# Substitutions in a minibinder against a Chloroflexota anti-sigma factor antagonist

Target sequence: MKIEVETIQAPVTISVISLIGELDASNYLTLVEKAADLYQLGTRNLLIDLSQVPFMASSGLVAFHRVALIMREESPAESEDQWNPMRAIAHEVQSESGQDRHCKLLNPQSRVAQTLQVTGFDKILAIYFDREEALASFS

Starting binder: SSSESSEDGFKLAKKFLKQFREYLERQAEKNADEDDDDEDEEEEVKEIIKEQVEDMAEFLIVELKRRQ

In silico complex, binder last:
Amino acid sequence: MKIEVETIQAPVTISVISLIGELDASNYLTLVEKAADLYQLGTRNLLIDLSQVPFMASSGLVAFHRVALIMREESPAESEDQWNPMRAIAHEVQSESGQDRHCKLLNPQSRVAQTLQVTGFDKILAIYFDREEALASFS
Amino acid sequence: SSSESSEDGFKLAKKFLKQFREYLERQAEKNADEDDDDEDEEEEVKEIIKEQVEDMAEFLIVELKRRQ
Repeated sequence: MKIEVETIQAPVTISVISLIGELDASNYLTLVEKAADLYQLGTRNLLIDLSQVPFMASSGLVAFHRVALIMREESPAESEDQWNPMRAIAHEVQSESGQDRHCKLLNPQSRVAQTLQVTGFDKILAIYFDREEALASFS
Repeated sequence: SSSESSEDGFKLAKKFLKQFREYLERQAEKNADEDDDDEDEEEEVKEIIKEQVEDMAEFLIVELKRRQ
């Protein structure tokens, strides 16, 4: 999996991360590390472009959630949730507290989009199918 | 330590997979509140749930072994 980054000033700083290739357990930490690096450089808003991701394993959901936590200045729990990250995701979905303001998804392909819907992940990270609409949503 | 860690790891993974499957089934019930006779769509949702549970099982086993 390759990662490309474009950082935009409009009117807030937004980093657009484009993923190219399959997202799975062998490479999901690379995305998390990139987001941490961008956070250290000042990024607080992240748009993850999924248009070139033909396949996403469950570890992709773990990656997106950890990226959102980084942008919110939160850490994964050190307890049982560290071993079952989907429990933390499920709790957030069930809380119905609304979608994350700092991390959003763009242009998932059909199967990936279905997976996001079935898991309820679309209730915690907003999904856009138009780049300009996605960028405007951060303001 | 390794034999005890292996048994605890599989126990933990089984517990979490049961919780994960139950969560996905609950989400599927919420999304099926609009009655749609499209059996192909129901089957696709069931296939996605199965795949996600299997993928999570693999992830959890690898992650737990990494920590040993």

Every structure and outcome described here is a computational prediction, not a measurement.

## Step 1: L12E/D55K/R67F

L12E/D55K/R67F comes out behind the starting design in the prediction, so the start remains the reference, the best design so far. Binder L12 and R67 originally rest against target W83, and binder D55 against target A57 and S58. The variant cannot be placed reliably, and its contacts therefore cannot tell us which substitution matters.

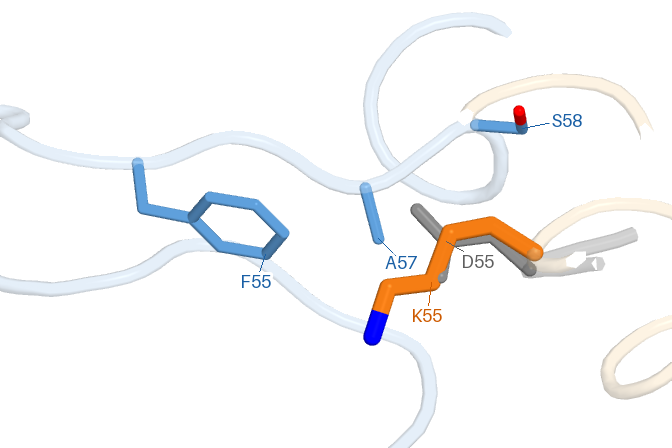
D55K near target F55, A57 and S58, with the old side chain gray, the new one orange and target residues blue. Dashes in these pictures mark polar contacts in a single prediction; a bond that most other predictions lack is treated as absent in the text.

## Step 2: M56F

M56F comes out far ahead and becomes the reference. In the binder's second helix, methionine touches target S58 and M86, while phenylalanine touches only M86. The gain thus does not come from extra partners. A rigid aromatic ring may simply fit the nonpolar M86 side chain better than a flexible methionine does.

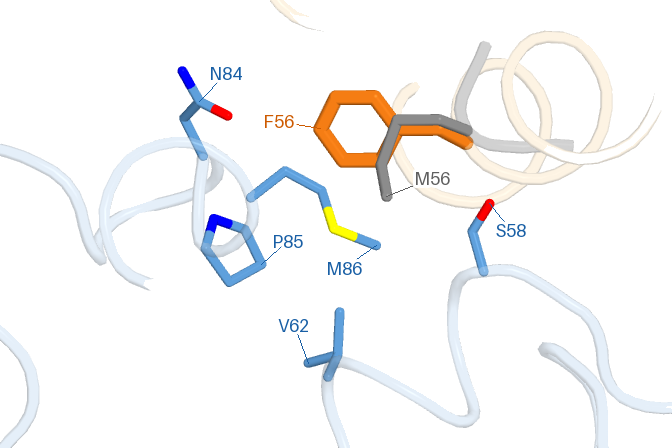
M56F with target S58, V62, N84, P85 and M86.

## Step 3: F20M/E63I

The prediction puts F20M/E63I far behind. In the reference, binder F20 on the first helix also leans on target M86, and binder E63 lies along target W83. The variant has no dependable placement. Losing the ring beside M86 is a plausible cause, but E63I could equally contribute.

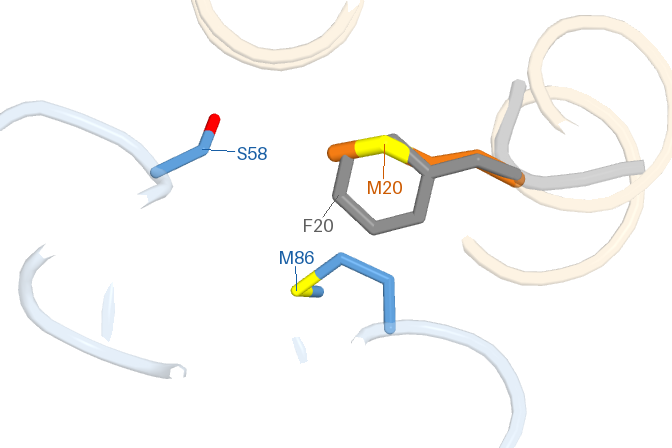
F20M beside target S58 and M86.

## Step 4: F16Y/Y23L/N31R/R67F

F16Y/Y23L/N31R/R67F also falls far behind. Binder Y23 normally spans target A90, V93, Q94 and T119 and hydrogen-bonds to the T119 backbone, which a leucine side chain cannot do. Binder F16 and R67 touch target W83, and binder N31 bonds to the backbone of target Q117. With the new binding mode uncertain, these effects cannot be separated.

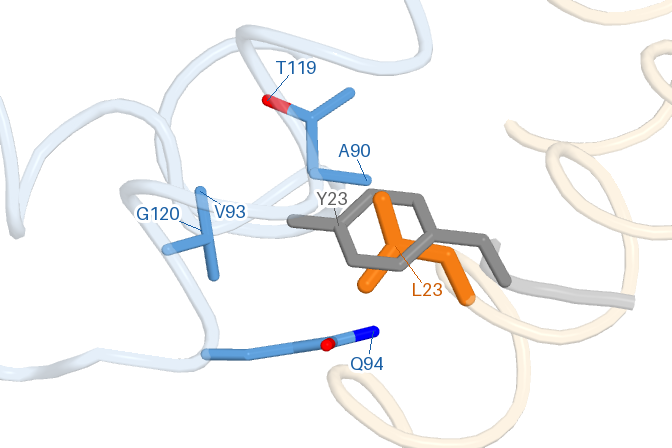
Y23L among target A90, V93, Q94, T119 and G120.

## Step 5: G9Y/L12M/Y23K/E51D

With G9Y/L12M/Y23K/E51D, the design comes out far behind. Binder positions 9 and 12 sit by target W83. Lysine removes the binder's Y23 ring, and aspartate shortens the binder side chain that forms a salt bridge with target R111. Either could hurt, though the modelled complex is too uncertain to say.

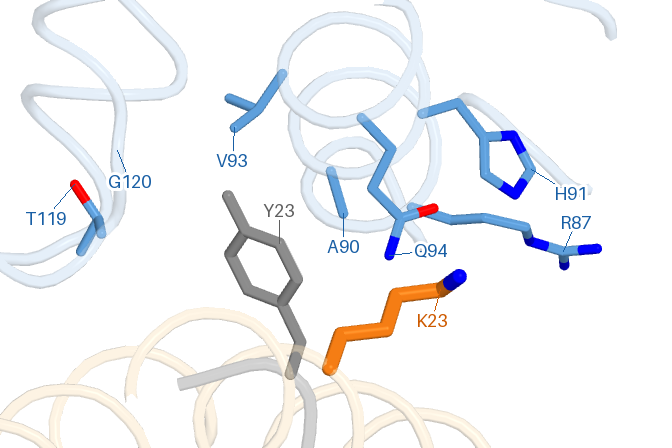
Y23K with target R87, A90, H91, V93, Q94, T119 and G120.

## Step 6: G9Y/F20E/I48E/L64Y

G9Y/F20E/I48E/L64Y lands far behind the reference. Binder F20 covers target M86, and binder I48 nestles among target R111, Q114, T115 and V118. Burying glutamates there would probably be costly, because charged groups give up favorable contact with water. The tyrosines add bulk near target W83, but no trustworthy arrangement emerges to test either idea.

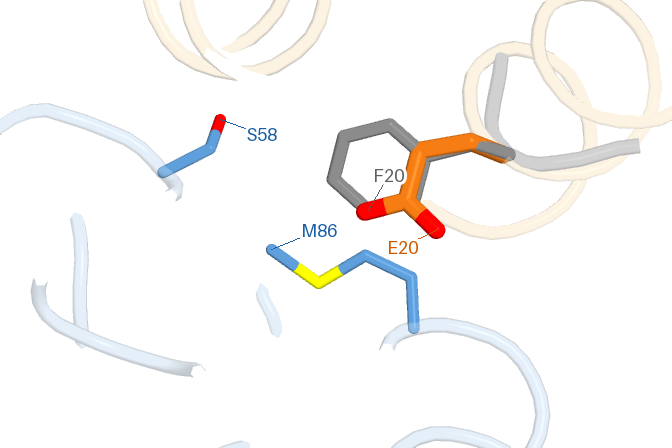
F20E near target S58 and M86, with the variant laid onto the earlier design's pose.

## Step 7: A13M

A13M comes out level, and the reference stays. Neither alanine nor methionine at this binder position keeps in consistent touch with the target, so the larger side chain seems to add little. A hydrogen bond appears elsewhere, between binder Q27 and target K123, without shifting the outcome.

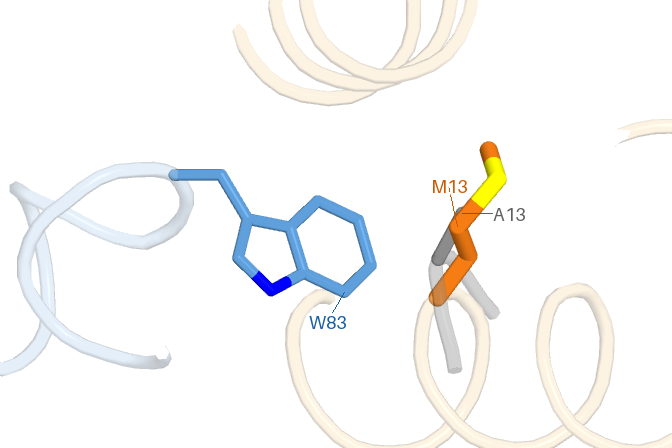
A13M and target W83.

## Step 8: Y23K/I48F/E51R/E63Q

In the prediction, Y23K/I48F/E51R/E63Q is far behind. Besides removing the binder's Y23 ring, it enlarges binder residue 48 near target T115, neutralizes binder E63 beside target W83, and replaces the acidic partner of target R111 with another positive charge. Crowding and repulsion are reasonable guesses, but the variant's position is unresolved.

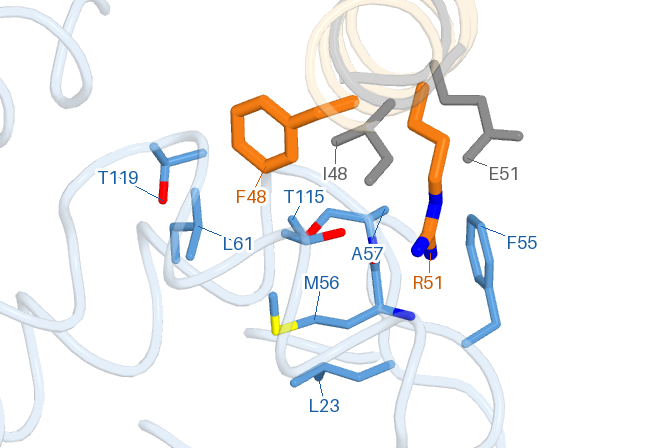
I48F/E51R, laid onto the earlier design's pose, with target L23, F55, M56, A57, L61, T115 and T119.

## Step 9: N31I/K46R

N31I/K46R finishes about even and is not kept. Binder residue 31 trades its hydrogen bond to the target Q117 backbone for nonpolar contact with Q117 and V118, possibly an even exchange. Binder residue 46 has no lasting target partner as either lysine or arginine.

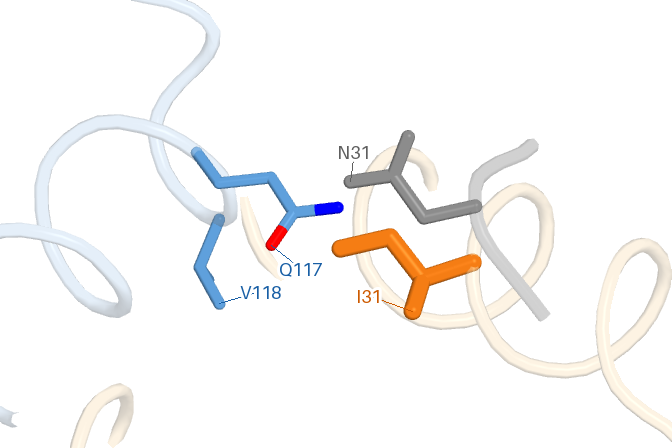
N31I against target Q117 and V118.

## Step 10: Y23L

On its own, Y23L comes out far behind. Leucine retains target A90 but loses V93, Q94 and T119, including the backbone hydrogen bond. Elsewhere, target S58 gains contact with binder F20 and loses it with binder D55. This isolated substitution suggests that tyrosine's reach and hydroxyl are hard to replace, and it may account for much of step 4.

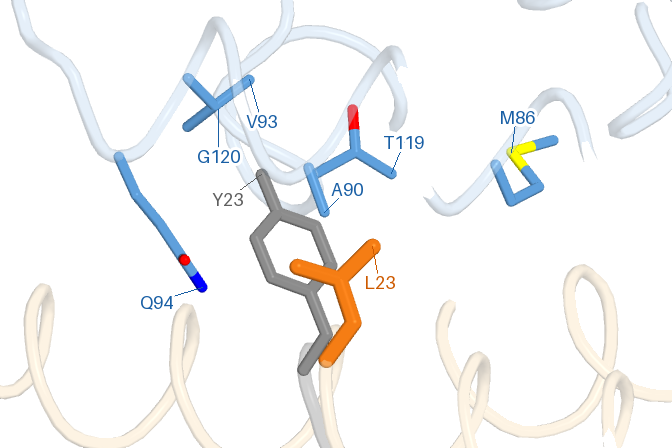
Y23L with target M86, A90, V93, Q94, T119 and G120.

## Step 11: Y23Q/E51I/Q52V/R67S

Y23Q/E51I/Q52V/R67S ends up far behind. Like leucine, glutamine at binder position 23 reaches only target A90, so polarity alone does not appear to replace tyrosine. Binder I51 merely grazes target R111, binder V52 keeps only its backbone bond to target S58, and binder S67 still touches target W83. Binder I48 also loses target R111 and T115, leaving several possible causes.

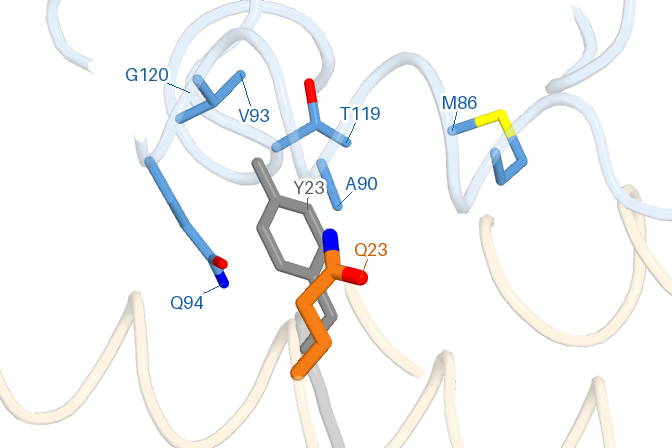
Y23Q with target M86, A90, V93, Q94, T119 and G120.

## Step 12: Q52T

Q52T leaves the prediction essentially unchanged, so the reference keeps glutamine. Threonine gives up the side-chain hydrogen bond to target S58 and the contact with target T115, while the binder's backbone still bonds to S58. The lost interactions apparently contribute little overall.

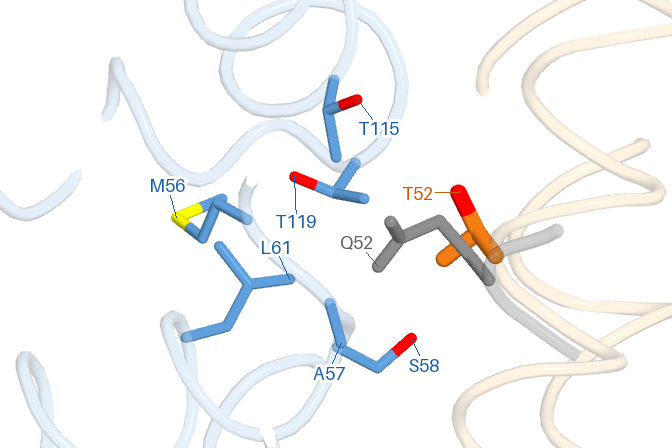
Q52T near target M56, A57, S58, L61, T115 and T119.

## Step 13: Q19E/Q27R

Q19E/Q27R comes out ahead and becomes the reference. Both binder glutamines only brush the target. Now binder E19 forms a salt bridge with target R87, while binder R27 hydrogen-bonds to the backbone of target Q117 and V118 and lies against T119 and G120. Arginine's long reach and hydrogen-bond donors suit backbone carbonyls. Either substitution may drive the gain, which comes despite binder K15 now sitting near the similarly charged R87.

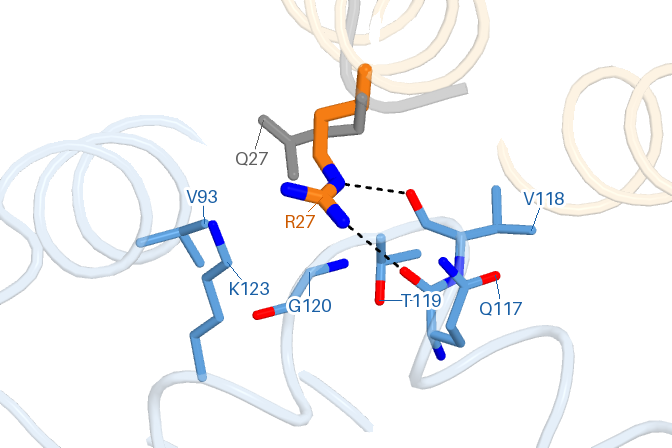
Q27R with target V93, Q117, V118, T119, G120 and K123.

## Step 14: F20S/Y23Q/F59W/L60M

F20S/Y23Q/F59W/L60M comes out far behind the new reference. It strips the binder rings facing target M86 and T119, enlarges the one by target Y28, V62 and P85, and alters a contact with target W83. No convincing complex is predicted. Given steps 10 and 11, losing binder Y23 is a likely contributor.

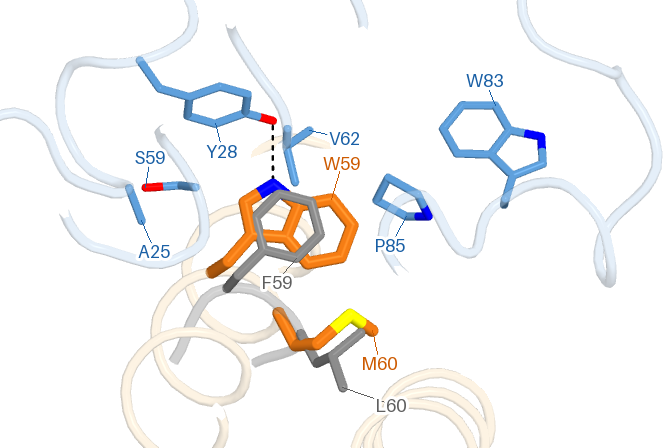
F59W/L60M with target A25, Y28, S59, V62, W83 and P85.

## Step 15: N31L/I48V/D55S/F59Y

N31L/I48V/D55S/F59Y moves ahead, and all its substitutions carry forward. Binder L31 settles against target Q117 and V118, where asparagine only skims Q117. Binder S55 keeps target A57 and adds hydrogen bonds to the backbone and side chain of S58, suggesting that a small hydroxyl suits this loop-to-helix junction. Binder V48 and Y59 retain their predecessors' partners, and binder E51 gains target F55. No single substitution can be credited.

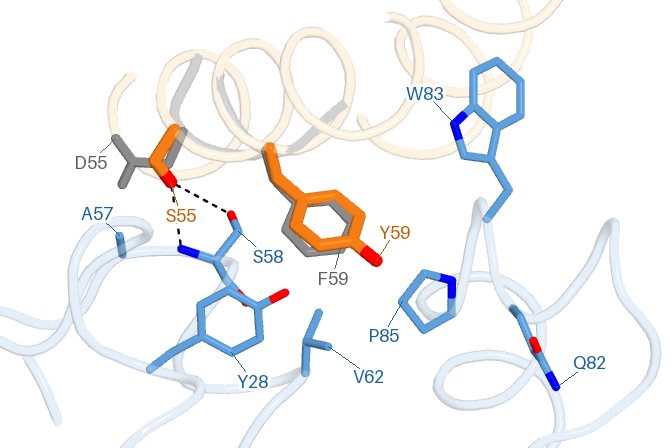
F59Y/D55S with target Y28, A57, S58, V62, Q82, W83 and P85.

## Step 16: K15R/Y59W/R67A

The prediction for K15R/Y59W/R67A is roughly level, and the reference stands. Binder residue 15 no longer sits near target R87. Binder W59 gains a hydrogen bond to target Y28 but loses V62. Binder A67 still touches target W83, although binder L12 and A13 no longer do. These gains and losses may cancel.

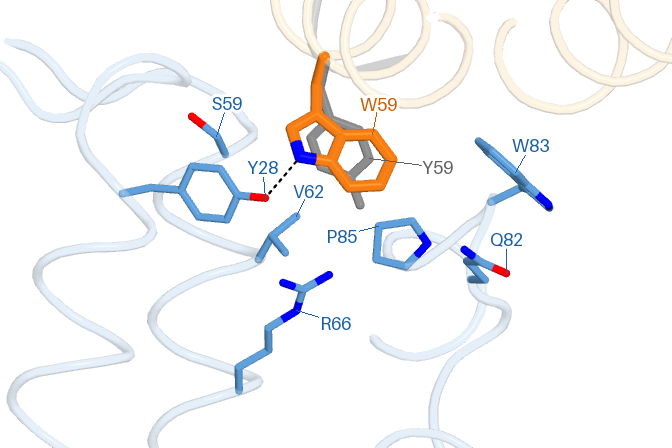
Y59W with target Y28, S59, V62, R66, Q82, W83 and P85.

## Step 17: F16Q/Y59K/E63R

F16Q/Y59K/E63R comes out behind. Binder Q16 bonds to the backbone of target W83 but loses the ring's packing with W83 and R87. Binder K59 keeps target Y28 and picks up S59, yet loses V62 and P85. Binder R63 bonds to the target Q82 and W83 backbone, while binder Q52 loses hydrogen bonds to target S58. The new polar contacts seem not to repay these losses.

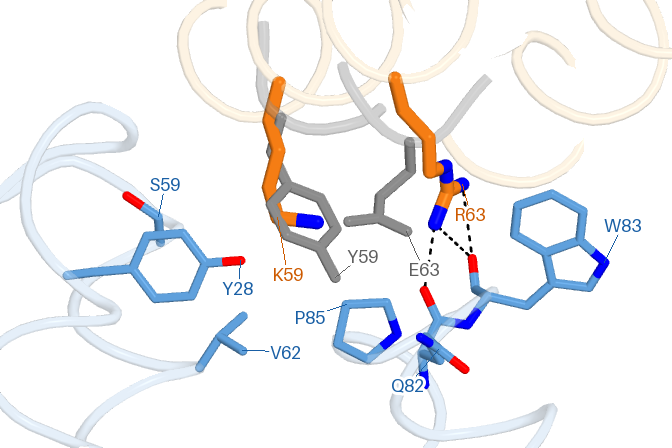
Y59K/E63R with target Y28, S59, V62, Q82, W83 and P85.

## Step 18: G9Q/V45K/L64I

G9Q/V45K/L64I comes out ahead and becomes the reference. Each binder position keeps its partner: Q9 hardly reaches target W83, K45 rests on target V118, and I64 meets W83. Binder R27 even loses packing with V118, so the contacts do not explain the gain. Glutamine's greater helix preference over glycine is one possibility.

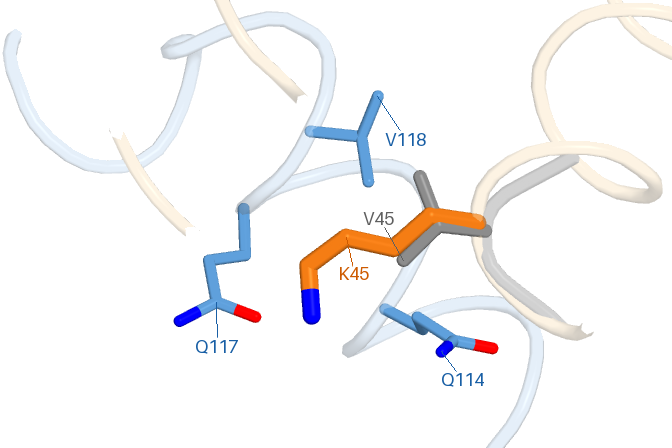
V45K beside target Q114, Q117 and V118.

## The resulting design

The step 18 design is the best overall, far ahead of the start and with a confidently predicted interface. It carries G9Q/Q19E/Q27R/N31L/V45K/I48V/D55S/M56F/F59Y/L64I.

Final binder: SSSESSEDQFKLAKKFLKEFREYLERRAEKLADEDDDDEDEEEEKKEVIKEQVESFAEYLIVEIKRRQ

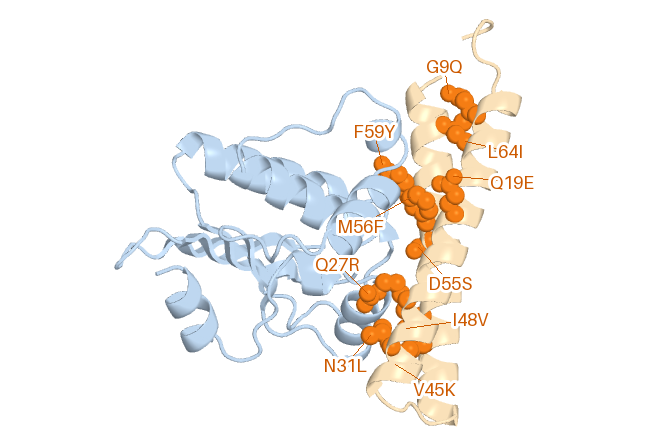
The whole final complex, with the target pale blue, the binder pale orange and side chains that differ from the start as orange spheres.

## What this target wants from a binder

The predictions favor aromatic rings at the core of the interface. The clearest cases, each tested alone, are binder F56 against target M86 and binder Y23 reaching from target A90 to the T119 backbone. Combined substitutions also point to keeping binder F16 by target W83, binder F20 by target M86, and a ring at binder position 59 by target Y28 and P85.

Around these, the favored designs place binder E19 and E51 opposite target R87 and R111, binder R27 at the target Q117–V118 backbone, and binder S55 at target S58. Nonpolar binder L31 and V48 meet target V118, while binder L60 and I64 flank target W83. Binder positions 13 and 52 tolerate the single substitutions tried.

Above all, the predictions argue against replacing binder Y23. Less directly, they disfavor exchanging the other rings for polar side chains, putting charge or bulk at binder position 48, and removing the glutamate that faces target R111.